# Nanobody substitutions at an interface with a HigA-family antidote protein

The target is a HigA-family addiction module antidote protein from Desulfobulbales.

Target sequence: MGAMHNPPHPGEIIKEDVLEAEGISVTEASRQLGVSRVTLSRLLNGKSGISVDMALRLSQWLGTTPELWLRMQDSCDLWQAGKTKRPKVKPLQSRETTSSPS

Starting nanobody binder, numbered sequentially along the chain: QVQLVESGGGLVQAGGTLKLSCAASGSTSDIYKMAWYRQAPGKQRELVASIFGRFVTRYADSVKGRFTISKDNAENTLYLRMNSLKPEDTAVYYCKAETIEYGEVVDYWGQGTQVTVSS

Computed backbone of the complex, before any changes:
Amino acid sequence: MGAMHNPPHPGEIIKEDVLEAEGISVTEASRQLGVSRVTLSRLLNGKSGISVDMALRLSQWLGTTPELWLRMQDSCDLWQAGKTKRPKVKPLQSRETTSSPS
Amino acid sequence: QVQLVESGGGLVQAGGTLKLSCAASGSTSDIYKMAWYRQAPGKQRELVASIFGRFVTRYADSVKGRFTISKDNAENTLYLRMNSLKPEDTAVYYCKAETIEYGEVVDYWGQGTQVTVSS
Repeated sequence: MGAMHNPPHPGEIIKEDVLEAEGISVTEASRQLGVSRVTLSRLLNGKSGISVDMALRLSQWLGTTPELWLRMQDSCDLWQAGKTKRPKVKPLQSRETTSSPS
Repeated sequence: QVQLVESGGGLVQAGGTLKLSCAASGSTSDIYKMAWYRQAPGKQRELVASIFGRFVTRYADSVKGRFTISKDNAENTLYLRMNSLKPEDTAVYYCKAETIEYGEVVDYWGQGTQVTVSS
């Protein structure tokens, strides 16, 4: 398990591999997706993540699975969360090893 | 992990048609983008066509209007229909799949299929 690299935000993938590739404006993309321009712009600029609703819209629009988008989002969330300090959590103690308490 | 196997290559006369297939297996739900590349002897491997999801396609200028990329997600198969073939299209054609794993793009390649176009 190597250290997670700074994963691309789903918005970056959409901007580069869809909008730029097709020459589609944010306005036109938001119209086709049925979302506000502000909603899409926030996603594209990394100001918001992908909701389940957006993942479902993108999957219909692009012919992907919705899970693709959610996994990308999870990678980004884990990377960002890794910057924040957390209490240590011990592994769960097996009930087989504690079956005889005194 | 993704495994890719190309087929459909062969010898064809100029002006002819071929359809290449690339069967994907393994963790295919992790694939977000697929492509065909080609490499002629002594040349660098070059992009021929790519497809993001099922609908966002791109083509090299040299093949626009002649080649069509498509993908069948139910069978996990990428296709390249090649019409109006020219001797310049002679190359080994490779299938590529791109995934995102642990924050990085991971590329998988097939072993290639030979296309030879005679004049």

All structures and binding effects described here are computational predictions, not measurements.

## 1. G53R

Binder G53, in CDR2, lightly contacts target L62, G63 and T64. In simulations of the complex, the G53R variant binds far less favorably than the baseline, here the starting nanobody. No reliable binding geometry emerges. A long, charged side chain probably cannot fit where glycine approaches the target.

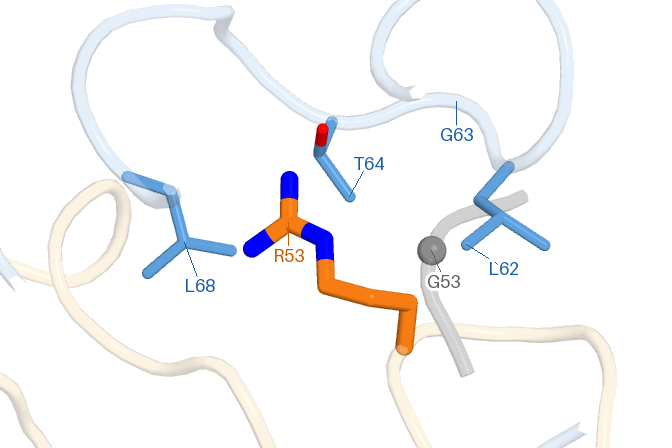
G53R near target L62, G63 and T64, with the old side chain gray, the new one orange and target residues blue. In every panel, a dashed line is a polar contact in that particular model; some don't hold up in repeat predictions, and the text doesn't count them.

## 2. I100L and E104T

In CDR3, I100 rests against target M72, and E104 grazes target H5. The predicted binding call for the pair is essentially no change. L100 reaches target R71 as well as M72, and T104 contacts target M4. These small additions apparently offer little, and neither substitution is kept.

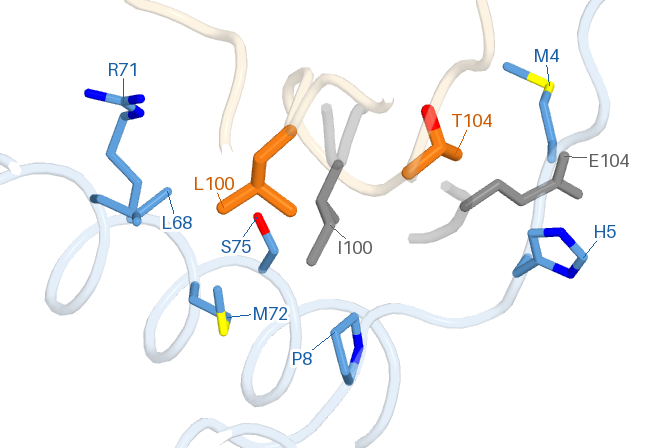
I100L and E104T with target M4, H5, R71 and M72.

## 3. I100F

Binder I100 contacts only M72 on the target. For the I100F variant, the predicted affinity improves greatly. F100 lies against target P8, R71, M72 and S75, although binder S29 loses its backbone hydrogen bond to R71. The broad aromatic ring likely covers surface that isoleucine and leucine cannot. I100F enters the baseline.

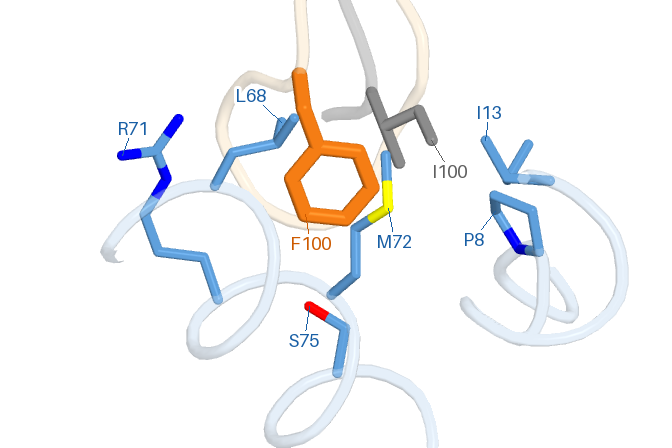
I100F with target P8, R71, M72 and S75.

## 4. F55L and V56Y

In CDR2, F55 contacts target W61, L62 and G63, while V56 sits against target V18 and E22. The two substitutions are predicted to weaken binding sharply. L55 loses W61 but forms a backbone hydrogen bond with L62, and Y56 hydrogen-bonds to the backbone of V18. Tyrosine may be too bulky here, though the two effects cannot be separated.

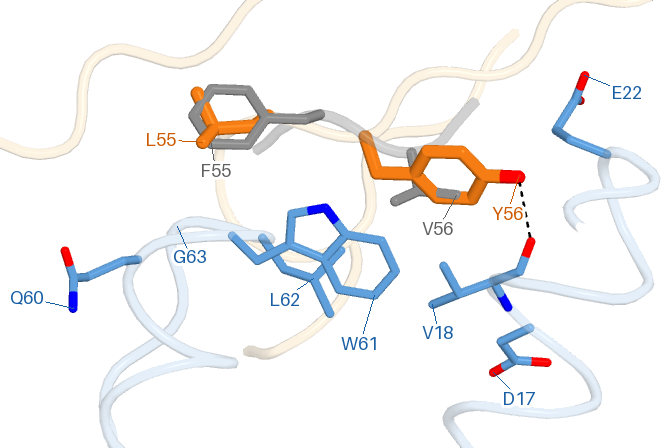
F55L and V56Y with target V18, E22, W61, L62 and G63.

## 5. Y32R and V56I

Y32 in CDR1 lies against target L68 and M72, and V56 against target V18 and E22. The modelled double variant binds far less favorably than the baseline and has no dependable placement on the target. Putting a charge against two hydrophobic residues is a plausible cause, but the larger isoleucine could also contribute.

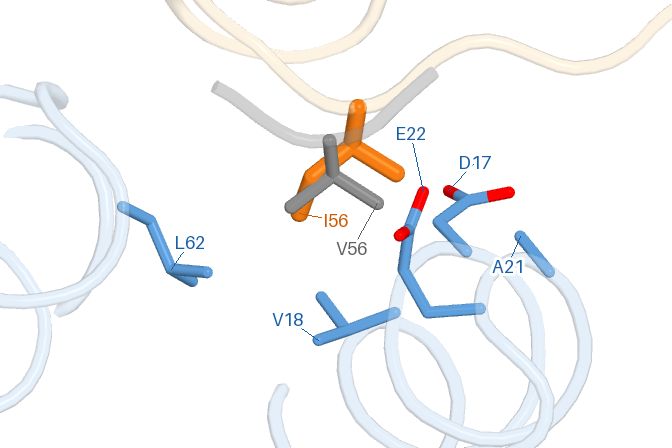
V56I with target V18, A21 and E22.

## 6. F55Y and E104R

Binder F55 touches target W61, L62 and G63, while E104 only brushes target H5. The computed binding call is a gain. Y55 keeps the same three partners and R104 has no persistent contact, so the contacts do not explain the result. The charge reversal might act at a distance, but neither substitution is tested alone. Both join the baseline.

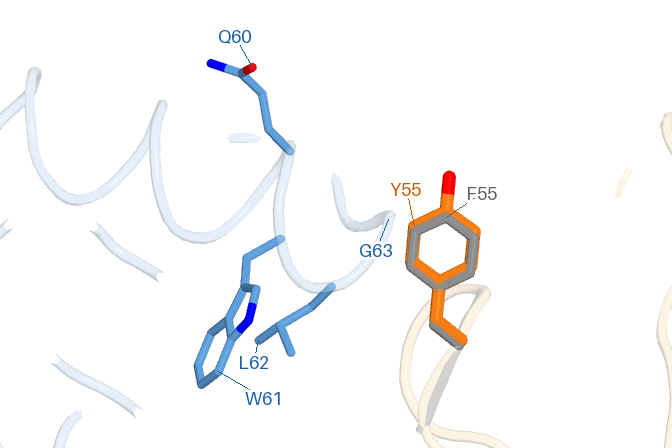
F55Y with target W61, L62 and G63.

## 7. R54S

R54 in CDR2 lies against target G63 and forms backbone-to-backbone hydrogen bonds with target L62 and G63. For the R54S variant, the predicted affinity holds roughly steady. S54 preserves these interactions and adds a hydrogen bond to the G63 backbone. This position seems to work mainly through its main chain, making the long arginine dispensable. The baseline is unchanged.

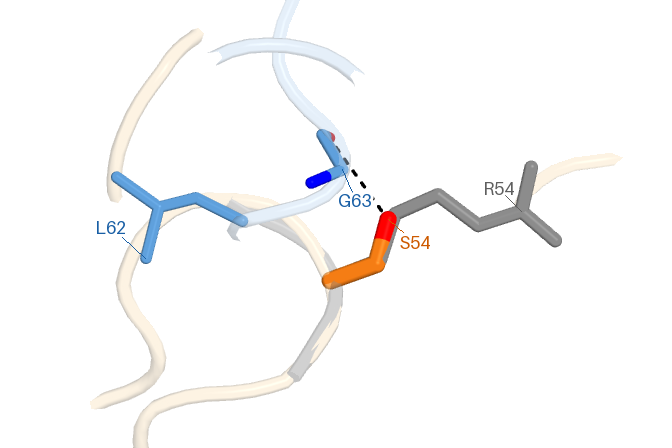
R54S with target L62 and G63.

## 8. D30L and Y55I

D30 in CDR1 forms a salt bridge with target R71, and Y55 contacts target W61, L62 and G63. Together, the substitutions are predicted to weaken binding. L30 touches R71 without pairing with its charge, and I55 retains only L62. Binder R54 loses its interactions with G63, while binder S29 and framework N73 gain hydrogen bonds to target T65 and G63, respectively. The losses apparently outweigh these gains.

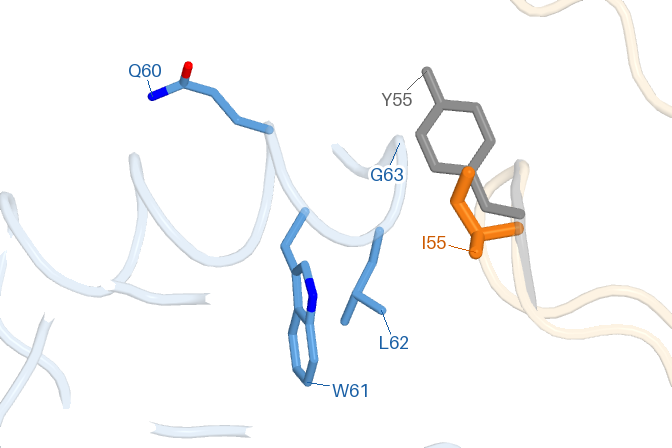
Y55I with target W61, L62 and G63.

## 9. K33S, F52L, Y55S and V56T

Binder K33 forms a salt bridge with target D17, and F52 contacts target I13, D17, V18, T64 and W69. Y55 covers target W61, L62 and G63, and V56 meets target V18 and E22. In simulations, this design binds far less favorably than the baseline.

S33 has no lasting contact, L52 touches only L62, and S55 skims E22 and L62, while T56 keeps valine's partners. Losing a charge pair and two aromatic surfaces likely costs more than new hydrogen bonds from binder R54 and T57 recover.

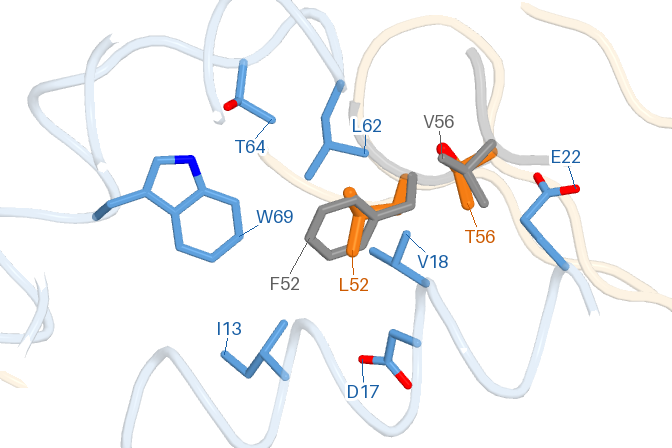
F52L and V56T with target I13, V18, E22, L62 and W69.

## 10. D30L, R54S, Y55I and E98K

Binder D30 pairs with target R71, R54 bonds to the backbone of target L62 and G63, and Y55 contacts target W61, L62 and G63. E98 in CDR3 has no stable target contact. The predicted binding call is a gain, and all four substitutions enter the baseline.

L30 now lies against target E67, L68 and R71, and S54 holds both backbone bonds. I55 touches only L62, and K98 makes no steady contact. Binder S29 and N73 again bond to target T65 and G63. The reversal from design 8 comes with R54S and E98K. Serine may preserve the backbone pairing beside I55, or lysine may act through overall charge, but neither is isolated in this background.

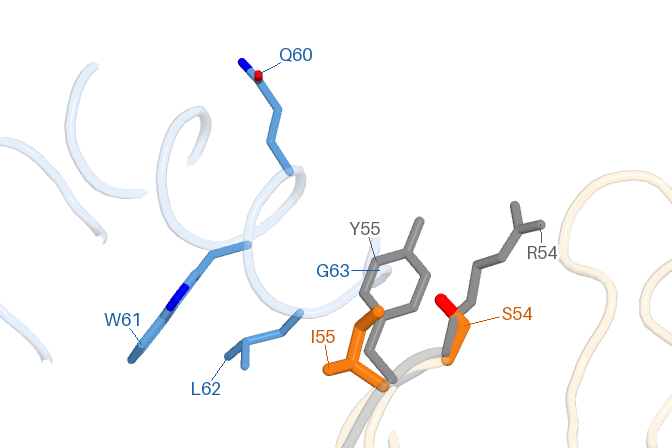
Y55I and R54S with target W61, L62 and G63.

## 11. F100D

Binder F100 spans target P8, R71, M72 and S75. For the F100D variant, the computed affinity declines steeply. D100 retains only M72 and forms no salt bridge with R71. Binder Y102 and G103 pick up contacts, but L30 loses target E67 and L68, and S29 loses target T65. A small, charged group appears poorly suited to a patch that rewards broad nonpolar coverage.

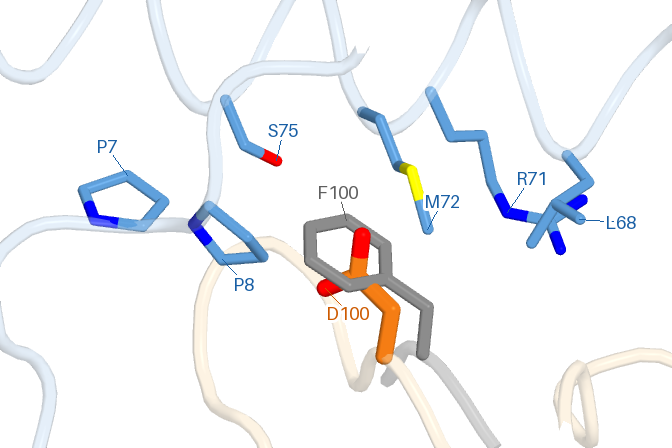
F100D with target P8, R71, M72 and S75.

## 12. G53N

Binder G53 makes only slight contact with target L62, G63 and T64. G53N is predicted to weaken binding severely. N53 hydrogen-bonds to the backbone of L62 and G63 and touches T64, yet binder S29 loses target T65, and L30 loses target E67 and L68. Together with G53R, this suggests that adding a side chain here disturbs the wider fit, even when it bonds locally.

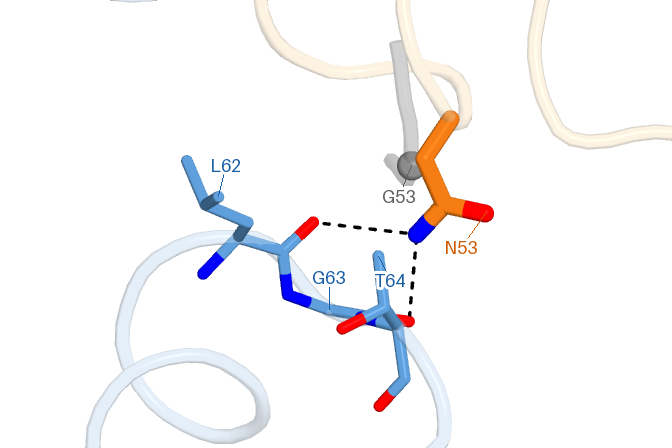
G53N with target L62, G63 and T64.

## 13. F52R and V56Y

Binder F52 nestles among target I13, D17, V18, L62 and W69, with V56 against target V18 and E22. The modelled variant binds far less favorably than the baseline, and its position on the target is uncertain. Arginine probably suits this mostly hydrophobic site poorly despite D17, although V56Y, also present in design 4, may share responsibility.

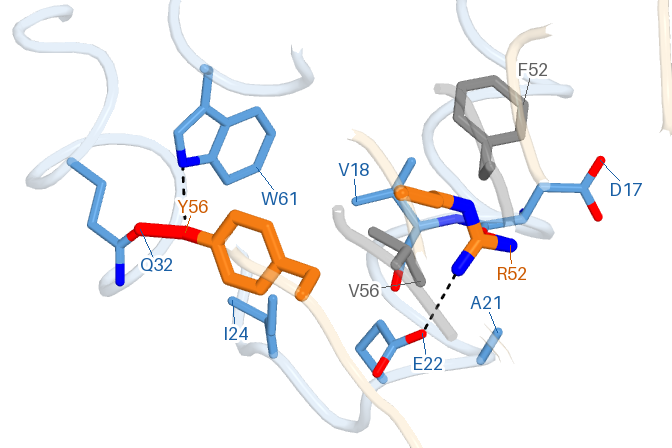
F52R and V56Y with target D17, V18, A21 and E22.

## 14. V56R

Binder V56 contacts target V18 and E22. The computed binding call for V56R is a loss. R56 touches E22 without forming a salt bridge and gives up V18. Binder R58 gains a hydrogen bond to the backbone of target A21, but the salt bridge from binder K33 to target D17 disappears. Compact, nonpolar valine seems to fit better than a long cation.

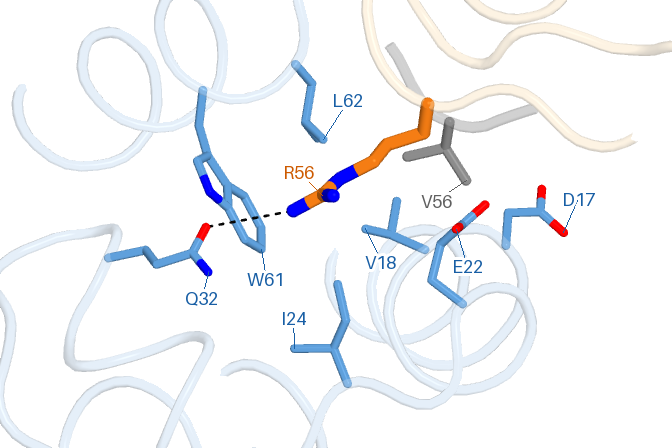
V56R with target D17, V18 and E22.

## 15. Y32F, F52L, S54V and I55S

Binder Y32 contacts target L68 and M72, and F52 contacts target I13, D17, V18, L62 and W69. S54 bonds to the backbone of target L62 and G63, and I55 touches L62. For this design, the predicted affinity declines.

F32 keeps both partners, but L52 retains only V18 and L62. V54 loses the G63 hydrogen bond, while S55 bonds to the backbone of target W61 and L62. Binder K33 loses its salt bridge, and R58 loses target A21. Reduced packing at position 52 is one likely contributor among several.

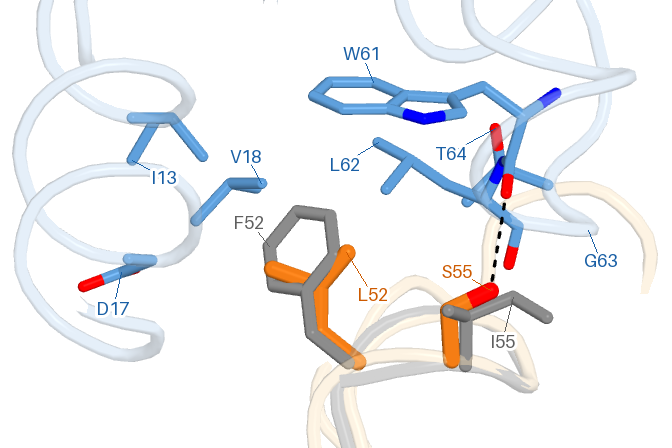
F52L and I55S with target I13, V18, W61 and L62.

## 16. Y32F, S54V, F100I and V106I

Binder Y32 rests on target L68 and M72, S54 pairs with the backbone of target L62 and G63, and F100 covers target P8, R71, M72 and S75. V106 in CDR3 has no persistent target contact. The combination is predicted to weaken binding greatly.

I100 keeps only P8 and M72, F32 loses M72, and V54 loses the G63 hydrogen bond. Binder L30 loses L68, and I106 makes no steady contact. Given design 3, removing the ring at position 100 probably accounts for part of the decline.

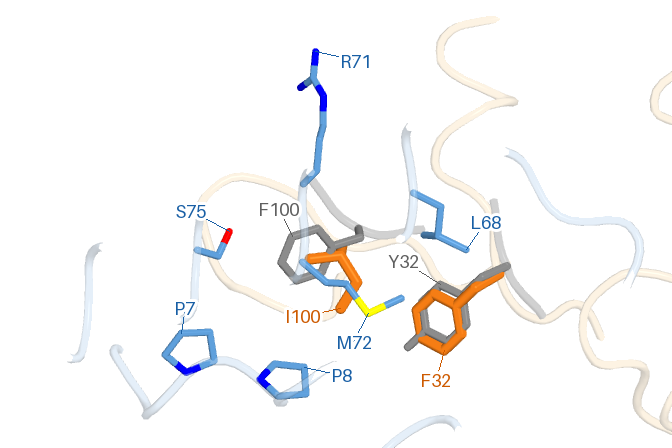
F100I and Y32F with target P8, L68, R71 and M72.

## What the predictions favor

Design 10 is the best overall, with a confidently modelled interface and far better predicted binding than the starting nanobody. It carries D30L, R54S, F55I, E98K, I100F and E104R.

Final sequence: QVQLVESGGGLVQAGGTLKLSCAASGSTSLIYKMAWYRQAPGKQRELVASIFGSIVTRYADSVKGRFTISKDNAENTLYLRMNSLKPEDTAVYYCKAKTFEYGRVVDYWGQGTQVTVSS

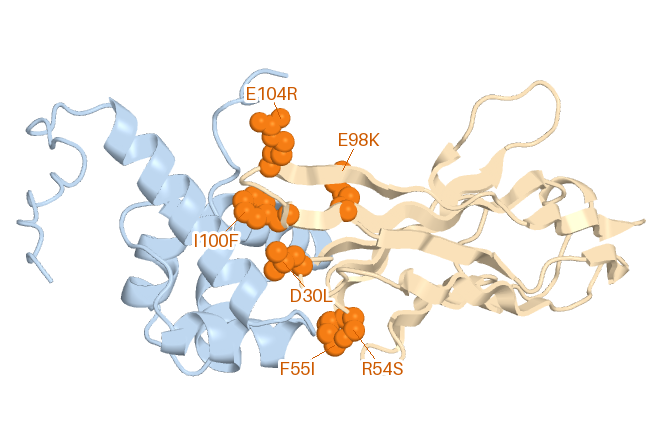
The final complex, with the target pale blue, the binder pale orange and side chains that differ from the start as orange spheres.

The predictions favor aromatic coverage of the target's helical surfaces. The clearest case is binder F100 against target P8, R71, M72 and S75, with binder Y32 and L30 covering neighboring L68. On a second patch, binder F52 meets target I13, V18, L62 and W69, flanked by a compact V56 and the salt bridge from K33 to target D17. Support for Y32, K33 and F52 comes only from contacts and combined substitutions.

Beside target L62 and G63, the models favor glycine at binder position 53 and a residue at 54, such as serine, that preserves both backbone hydrogen bonds. Position 55 accepts an aromatic residue or, in the right context, isoleucine. Binder K98 and R104 accompany predicted gains, but their roles remain unresolved.

The predictions argue against adding a side chain at 53, enlarging 56, shrinking 52 or 100, and placing charges against the hydrophobic patches. Extra local hydrogen bonds do not appear to compensate for disrupted packing.